Target: phage tail assembly protein from Gammaproteobacteria.

Target sequence: MTQENRLPGWLTLDADAALVRLSRPAQCNGVSVDTLTLRAPTVRDIRLAGKVAGDDAEERELQLFASLAQVSRQDLEGLKLSDYQRLQGAYFRLVQDDTDDTFAYASTGEAPGH

Starting minibinder sequence: SIKAAEERYIDFLAFFLGVDKEKARELYEKVKRAVMKGEVTDEERERLRKEFREVFEKYRPLFSDELKDEILEAALRVIKKVKAAQ

Backbone model:
């Protein structure tokens, strides 16, 4: 039966954060890491990234992810493309809703309380 | 509310696609109009998927096809709630 591969193997997700396993180690803040954690964004996080980057969506995202993962934008630019895409997918799931109420209130089908 | 869910999706789409809110609303309403005509067949869903990927290729070519598809599915979930409320 069709089931339950709800999250990729490289992603651990709850309401507050997304832990992203990288496909290969990367240099972040001068150290080698094999995971990055994106915390859930606040309205302030979104506004600040927009203020810094203006109308450049790529720059805005880099600024936002750098803040959420506590790394530099240069660190993110050094990631393997597919690892950066893991961050994009993680962010989408971190902010996604799928309940009958609103877009913003639930993750993609599982509360982390089991 | 239903209208609040639609507005939040449109705001999200504007952010993710990198366009102003009016462009994002136009794209969402296009998908909504196609879906609200009747039952969404597998063929129609595939057509919407291809159209959505083309829009994202124009503005965010670095997104994976998987992510583009997931963003479309989020729109379809919001629209499903709109249909259920009628």
């Amino acid at each position: 039966m069709t089931q339950e591969n709800r999250l990729p193997g490289w992603l651990t997700l709850d309401a507050d954060a997304a832990l992203v396993r990288l496909s290969r180690p990367a240099q972040c803040n001068g150290v080698s890491v094999d995971t990055l954690t994106l915390r859930a964004p606040t309205v302030r996080d979104i506004r600040l990234a927009g203020k810094v980057a203006g109308d450049d969506a790529e720059e805005r995202e880099l600024q936002l992810f750098a803040s959420l993962a506590q790394v530099s934008r240069q660190d993110l630019e050094g990631l393997k493309l597919s690892d950066y895409q893991r961050l994009q997918g993680a962010y989408f799931r971190l902010v996604q809703d799928d309940t009958d109420d609103t877009f913003a209130y639930a993750s993609t089908g599982e509360a982390p309380g089991h | 509310s239903i209208k609040a869910a639609e507005e939040r999706y449109i705001d999200f789409l504007a952010f993710f696609l990198g366009v102003d809110k009016e462009k994002a609303r136009e794209l969402y309403e296009k998908v909504k109009r196609a879906v609200m005509k009747g039952e969404v067949t597998d063929e129609e869903r595939e057509r919407l998927r291809k159209e959505f990927r083309e829009v994202f290729e124009k503005y965010r070519p670095l997104f994976s096809d998987e992510l583009k598809d997931e963003i479309l599915e989020a729109a379809l979930r919001v629209i499903k709630k709109v249909k259920a409320a009628q």

All structures and binding outcomes below are computed predictions, and none has been measured in an experiment.

## Mutant 1: R60Y

Predicted affinity decreases when R60Y is made in the starting design. Binder R60 sits in a loop and forms salt bridges with target E58 and E61. Tyrosine has no positive charge to offer this acidic pair, which probably accounts for the loss, although the mutant's placement is too uncertain to read new contacts from it. The starting design remains the current lead.

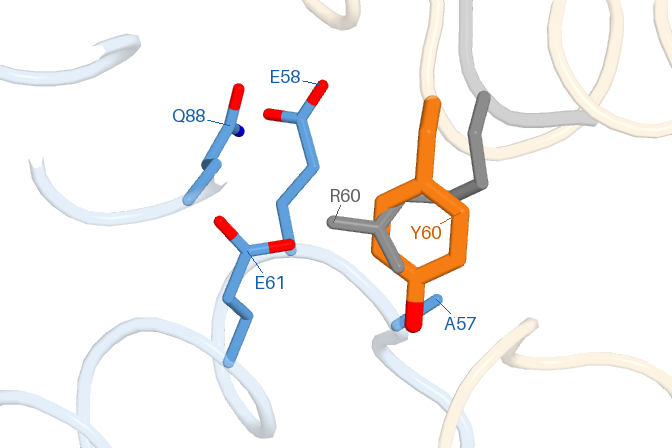
R60Y beside target A57, E58, E61 and Q88, with the old side chain in gray, the new one in orange and target residues in blue. Throughout, dashed lines are the polar contacts of just the one model drawn; a bond that most other predictions lack is treated as absent in the text.

## Mutant 2: L62T

With L62T, predicted affinity increases sharply. Leucine at this binder loop position makes only a backbone hydrogen bond to target Q85. Threonine keeps that bond, adds hydrogen bonds to target E58 and Q88, and rests against E58. Its small, hydroxyl-bearing side chain appears to suit this polar patch, where a leucine side chain cannot hydrogen-bond at all. This mutant becomes the current lead.

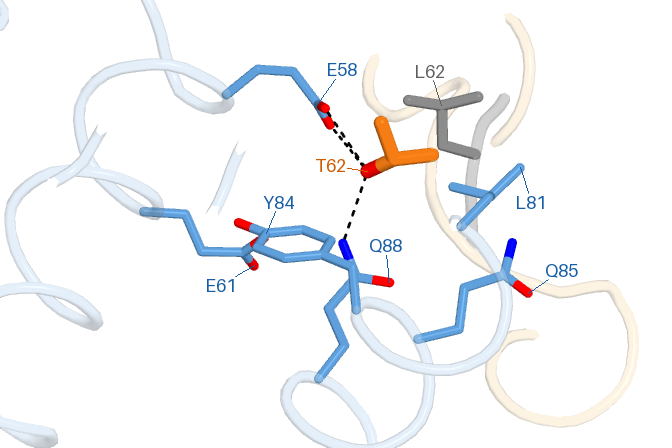
L62T among target E58, E61, L81, Y84, Q85 and Q88.

## Mutant 3: R60K

The calculation disfavors R60K. In the current lead, binder R60 lies against target A57 and E58 and pairs with the charges of both E58 and E61. Lysine retains only the E61 salt bridge, and binder T62 loses its hydrogen bond to target E58, while binder L67 picks up target G89. Charge alone seems insufficient: arginine's broad guanidinium group probably spans the acidic pair better. R60 stays.

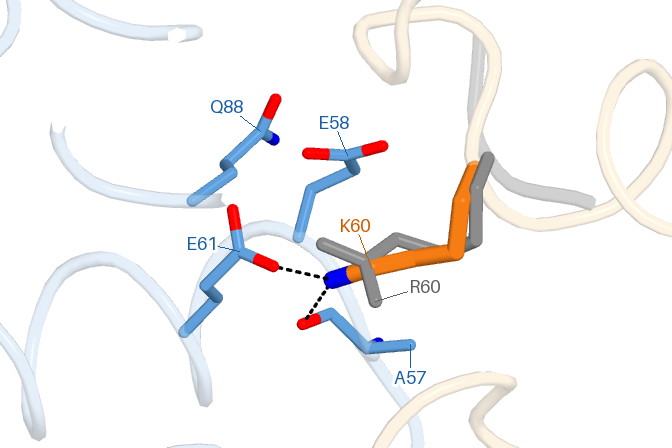
R60K with target A57, E58, E61 and Q88.

## Mutant 4: R77Y

R77Y leaves predicted affinity about the same. In helix 4 of the current lead, R77 only grazes target T102. Tyrosine settles against target F103, as does the neighboring binder V78, but the added packing brings no evident advantage. The mutation is not carried forward.

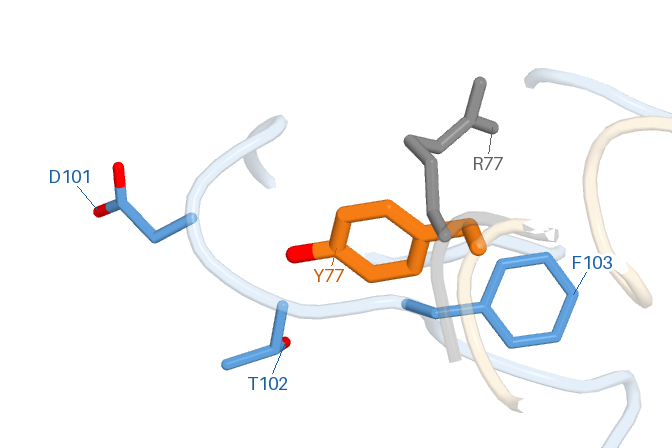
R77Y near target D101, T102 and F103.

## Mutant 5: F15Y, A34P, V78F

Together, F15Y, A34P and V78F increase predicted affinity, and all three enter the current lead. In binder helix 1, Y15 keeps the phenylalanine's contacts with target I46 and R60, gives up target Y91 and adds a backbone hydrogen bond to target R60. Binder position 34, in helix 2, has no stable target contact before or after. In helix 4, F78 packs against target F103, which valine only brushed.

Helix 1 also changes partners. Binder Y9 and F12 leave target F103 as binder A5 meets it, binder R8 reaches target T102, and the backbones of binder S1 and target A106 hydrogen-bond. This mutant alone cannot assign the gain to any one mutation.

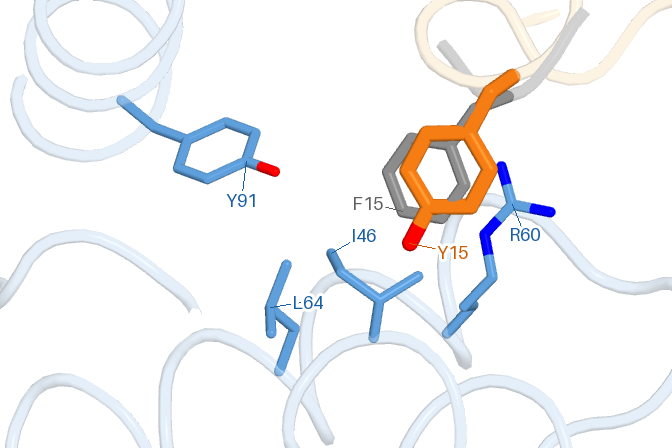
F15Y with target I46, R60, L64 and Y91.

## Mutant 6: R60F

Predicted affinity decreases steeply with R60F. Phenylalanine in the binder loop still touches target A57, but the salt bridges to target E58 and E61 disappear. Binder T62 also loses its hydrogen bond and packing with E58, and a new hydrogen bond from binder Y15 to target Y91 does not compensate. As with tyrosine, the likely problem is an uncharged ring facing acidic side chains. The current lead keeps arginine.

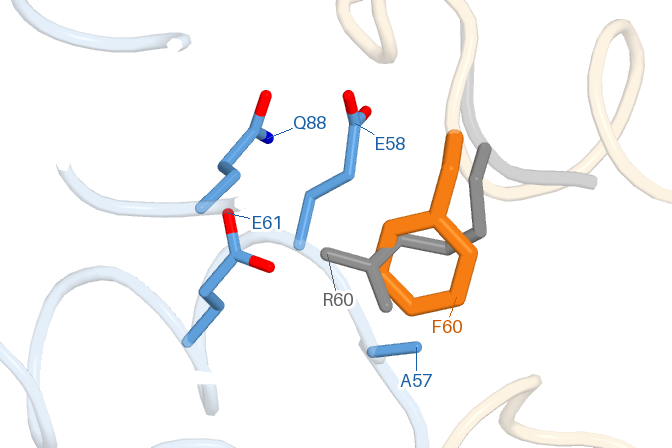
R60F beside target A57, E58, E61 and Q88.

## Mutant 7: A74S

The calculation is indifferent to A74S. Serine in binder helix 4 preserves alanine's contact with target F92 and adds a hydrogen bond to target Q96. Meanwhile, binder R60 loses its packing against target E58 and comes near the like-charged target R60. These changes may offset each other, or the new bond may be worth little more than one to water. A74 is retained.

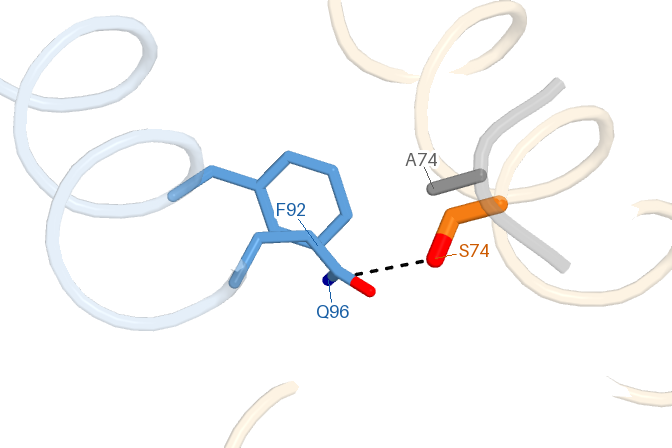
A74S with target F92 and Q96.

## Mutant 8: I2V, L67Y, A74G

The combination of I2V, L67Y and A74G is strongly disfavored by the calculation and is dropped. Binder position 2 has no lasting target contact with either side chain. In helix 4, Y67 keeps leucine's contacts with target Q88 and F92, adds target G89 and hydrogen-bonds to the Q88 backbone. Binder G74 loses alanine's packing against F92, and binder S64 and E70 lose theirs against target Q85 and R93, respectively.

Glycine may loosen the helix, or the bulkier tyrosine may displace its neighbors, but the effects cannot be separated here.

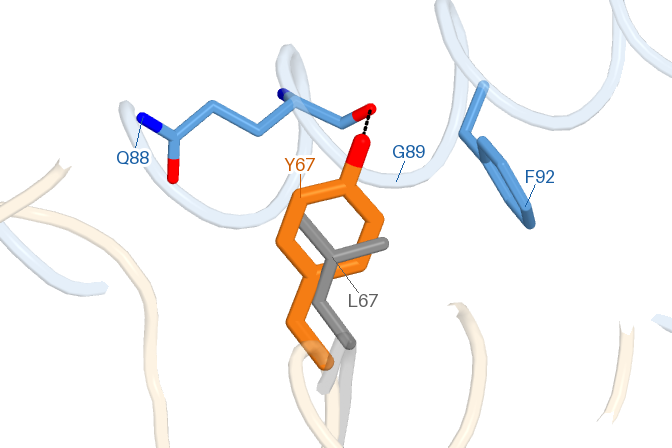
L67Y beside target Q88, G89 and F92.

## Mutant 9: F16I, I71V, A74L

Predicted affinity decreases when F16I, I71V and A74L are combined. F16, in binder helix 1, lies against target Y91 and F92, whereas isoleucine holds no steady contact, and binder F12 also loses target V95. In helix 4, V71 and L74 both still meet target F92, and L74 extends to target Q96. Losing the F16 ring is a plausible cause, though it is not tested alone. None of the three is kept.

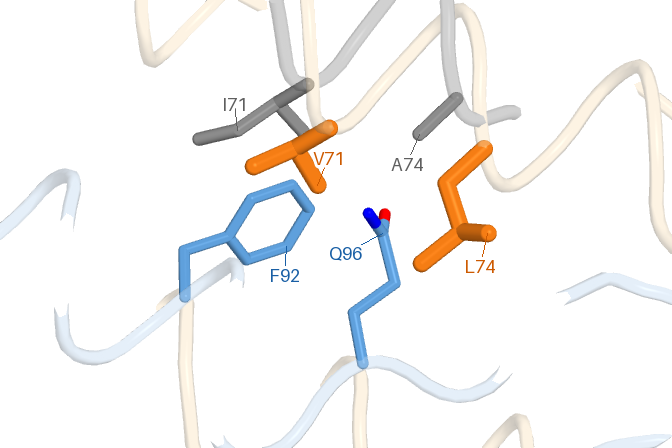
A74L and I71V with target F92 and Q96.

## Mutant 10: F78V

Restoring valine with F78V has no clear effect on predicted affinity. Binder position 78 lets go of target F103 and the binder shifts, so that its Y9 and F12 cover F103 in place of A5. The target ring can apparently be covered in either arrangement. This suggests that the gain in mutant 5 owes more to F15Y, A34P or both. The current lead keeps F78.

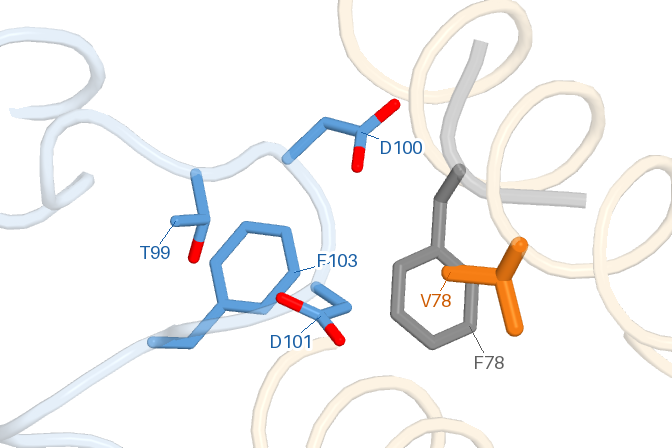
F78V near target T99, D100, D101 and F103.

## Mutant 11: Y59N

Y59N is favored by the calculation and joins the current lead. Tyrosine at this position in binder helix 3 has no stable target contact, and asparagine only skims target A57 and E58. The larger change is at binder Y15, which trades its contacts with target I46 and R60 for a hydrogen bond to target E61 and packing against E61 and L64. The benefit may therefore be indirect, arising from how the nearby loop and helix 1 sit.

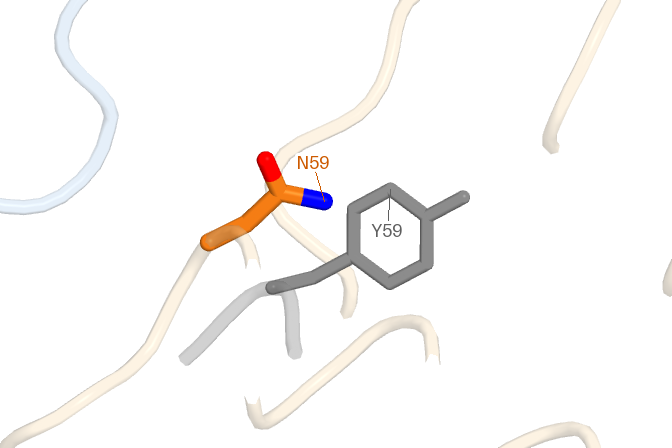
Y59N on the binder, with no target residue close enough to be drawn.

## Mutant 12: I71V

Predicted affinity holds steady with I71V. Valine is a carbon smaller but still reaches target F92 from binder helix 4, and binder E70 now leans on that ring too. Either branched side chain seems adequate, making I71V a less likely cause of the loss in mutant 9. The current lead is unchanged.

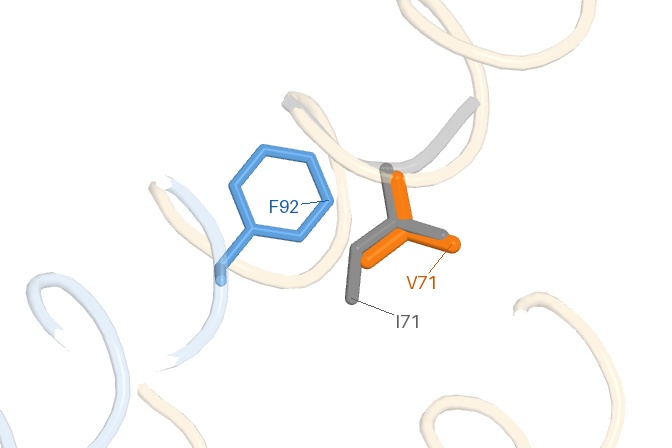
I71V beside target F92.

## Mutant 13: F63L, E70W, V82D

F63L, E70W and V82D together are neither favored nor disfavored. L63 in the binder loop maintains the contact with target Q88. In helix 4, W70 exchanges a salt bridge with target R93 for packing against target F92, and D82 loses valine's faint contact with target F103. The binder shifts, its R60 gaining a salt bridge to target E58 while its K81 loses one to target D100. Gains and losses may cancel, and the set is not adopted.

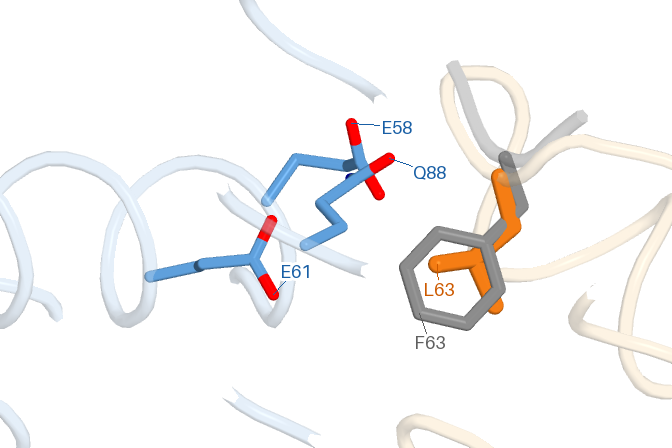
F63L with target E58, E61 and Q88.

## Mutant 14: A74L

On its own, A74L leaves predicted affinity essentially unchanged. Leucine keeps the helix 4 contact with target F92 and also reaches target Q96, so there seems to be room for a larger side chain but no reward for it. With I71V also tolerated alone, F16I becomes the likeliest source of the loss in mutant 9, although that mutant lacks Y59N. Alanine stays.

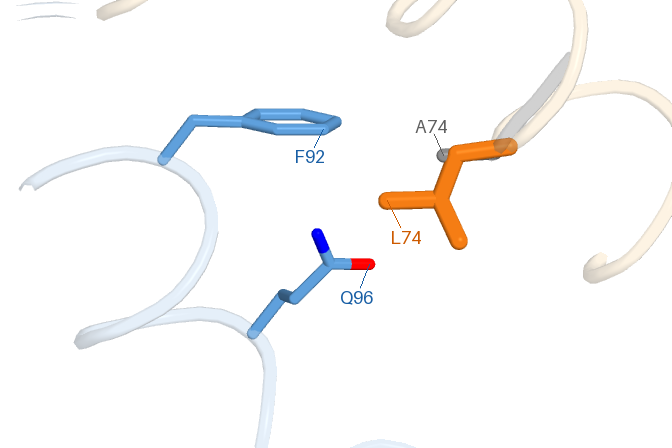
A74L beside target F92 and Q96.

## Mutant 15: F63H

F63H decreases predicted affinity. Histidine in the binder loop lies against target Q88 just as phenylalanine does, so the contacts do not explain the result. One possibility is that the more polar ring costs more to shield from water. The current lead retains F63.

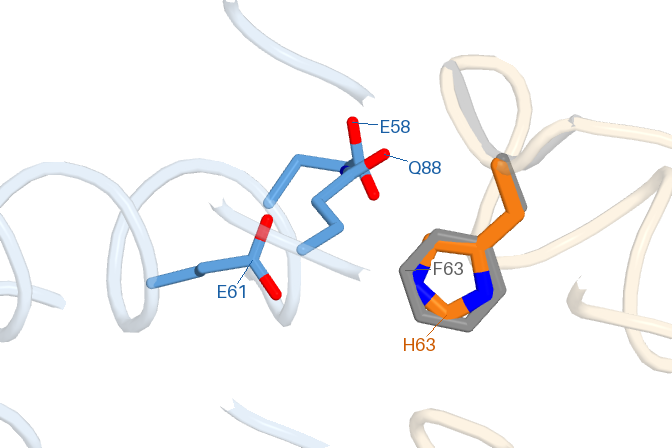
F63H near target E58, E61 and Q88.

## Mutant 16: F63I

The calculation puts F63I about level with the current lead. Isoleucine only brushes target Q85 and Q88, but binder T62 and L67 gain contacts with target Y84 and G89, respectively. At target E58, binder R60 swaps packing for a salt bridge and T62 loses a backbone hydrogen bond. Nonpolar character at position 63 may matter more than close contact with Q88. The mutation is set aside.

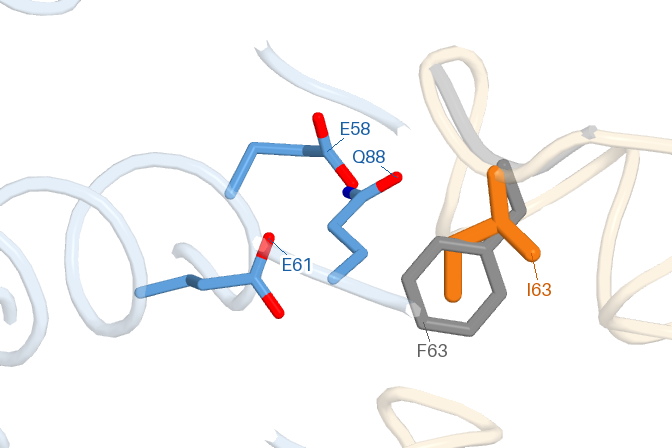
F63I with target E58, E61 and Q88.

## Mutant 17: S1I

S1I makes no appreciable difference to predicted affinity. Isoleucine at the binder's N-terminus rests against target A106, which serine hardly reaches, and binder E70 gains contact with target F92. Chain ends are often mobile, which may limit the value of packing there. S1 is retained.

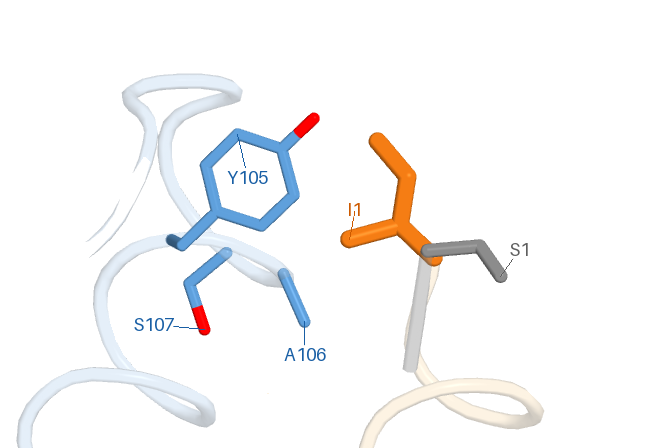
S1I beside target Y105, A106 and S107.

## Mutant 18: F63M

With F63M, predicted affinity stays about where it is. Methionine replaces the ring's packing against target Q88 with glancing contacts to target E58, Q85 and Q88. As with isoleucine, binder R60 gains a salt bridge to E58, and binder T62 and L67 reach target Y84 and G89. This fits a position that accepts nonpolar side chains of several shapes. F63 remains in the current lead.

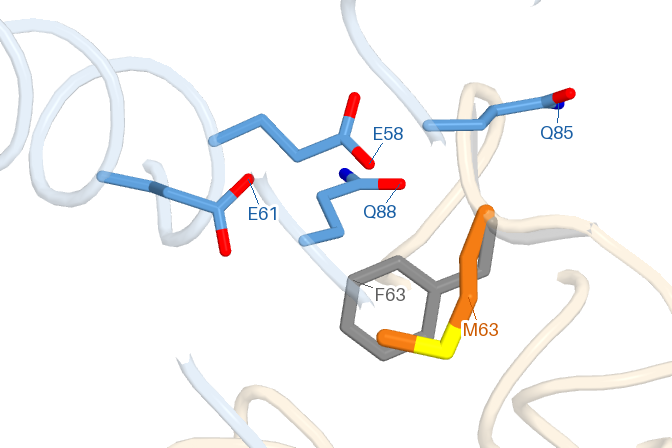
F63M among target E58, E61, Q85 and Q88.

## Mutant 19: K3E, V31A, A74S

The set K3E, V31A and A74S is neutral in the calculation. Binder positions 3 and 31, in helices 1 and 2, make no persistent target contact before or after. Binder S74 touches target F92 as alanine does, again suggesting tolerance at that position. The mutations are not carried forward.

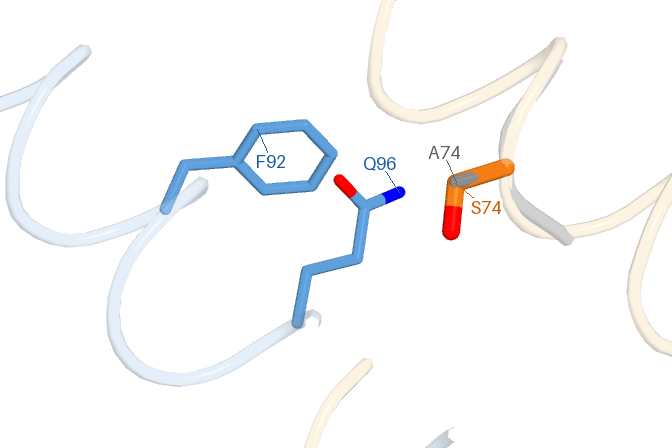
A74S near target F92 and Q96.

## The resulting design

The best design is mutant 11, which carries F15Y, A34P, Y59N, L62T and V78F. Its predicted affinity is far higher than that of the starting design, and its interface is modelled with confidence.

Final sequence: SIKAAEERYIDFLAYFLGVDKEKARELYEKVKRPVMKGEVTDEERERLRKEFREVFEKNRPTFSDELKDEILEAALRFIKKVKAAQ

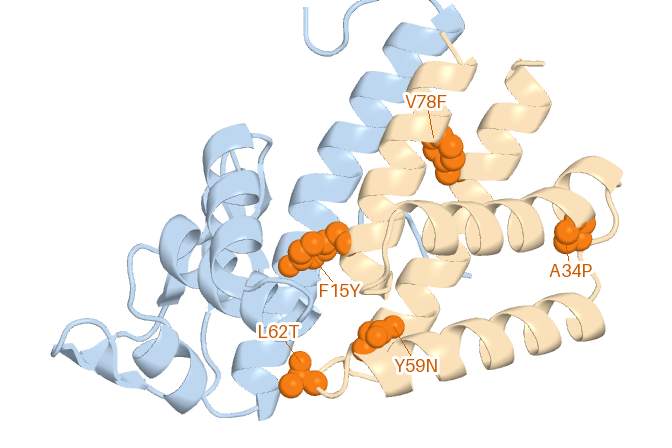
The whole final complex, with the target in pale blue, the binder in pale orange and side chains that differ from the start as orange spheres.

## What the target wants from a binder

The clearest predicted preferences lie in the binder loop. Position 60 favors arginine facing target E58 and E61, over lysine, tyrosine or phenylalanine. At position 62, threonine hydrogen-bonds to target E58 and Q88 and is strongly favored over leucine. Position 63 accepts phenylalanine, isoleucine or methionine, while histidine is disfavored. Just before the loop, asparagine is favored over tyrosine at position 59 despite little direct contact.

The binder's helices supply a largely nonpolar surface. Its F12, F16, L67, I71 and A74 surround target F92, its Y15 hydrogen-bonds to target E61 and packs against target L64 and Y91, and its I2, A5, F78 and K81 cover target F103. Binder E70 and K81 form salt bridges with target R93 and D100, though a mutant lacking both bridges fares about as well.

The predictions tolerate some variation in size at binder positions 71, 74 and 78, and show no reward for extra packing at 1 or 77. They argue for keeping the F16 ring and against combining L67Y with A74G, although both cautions rest on mutants with several changes.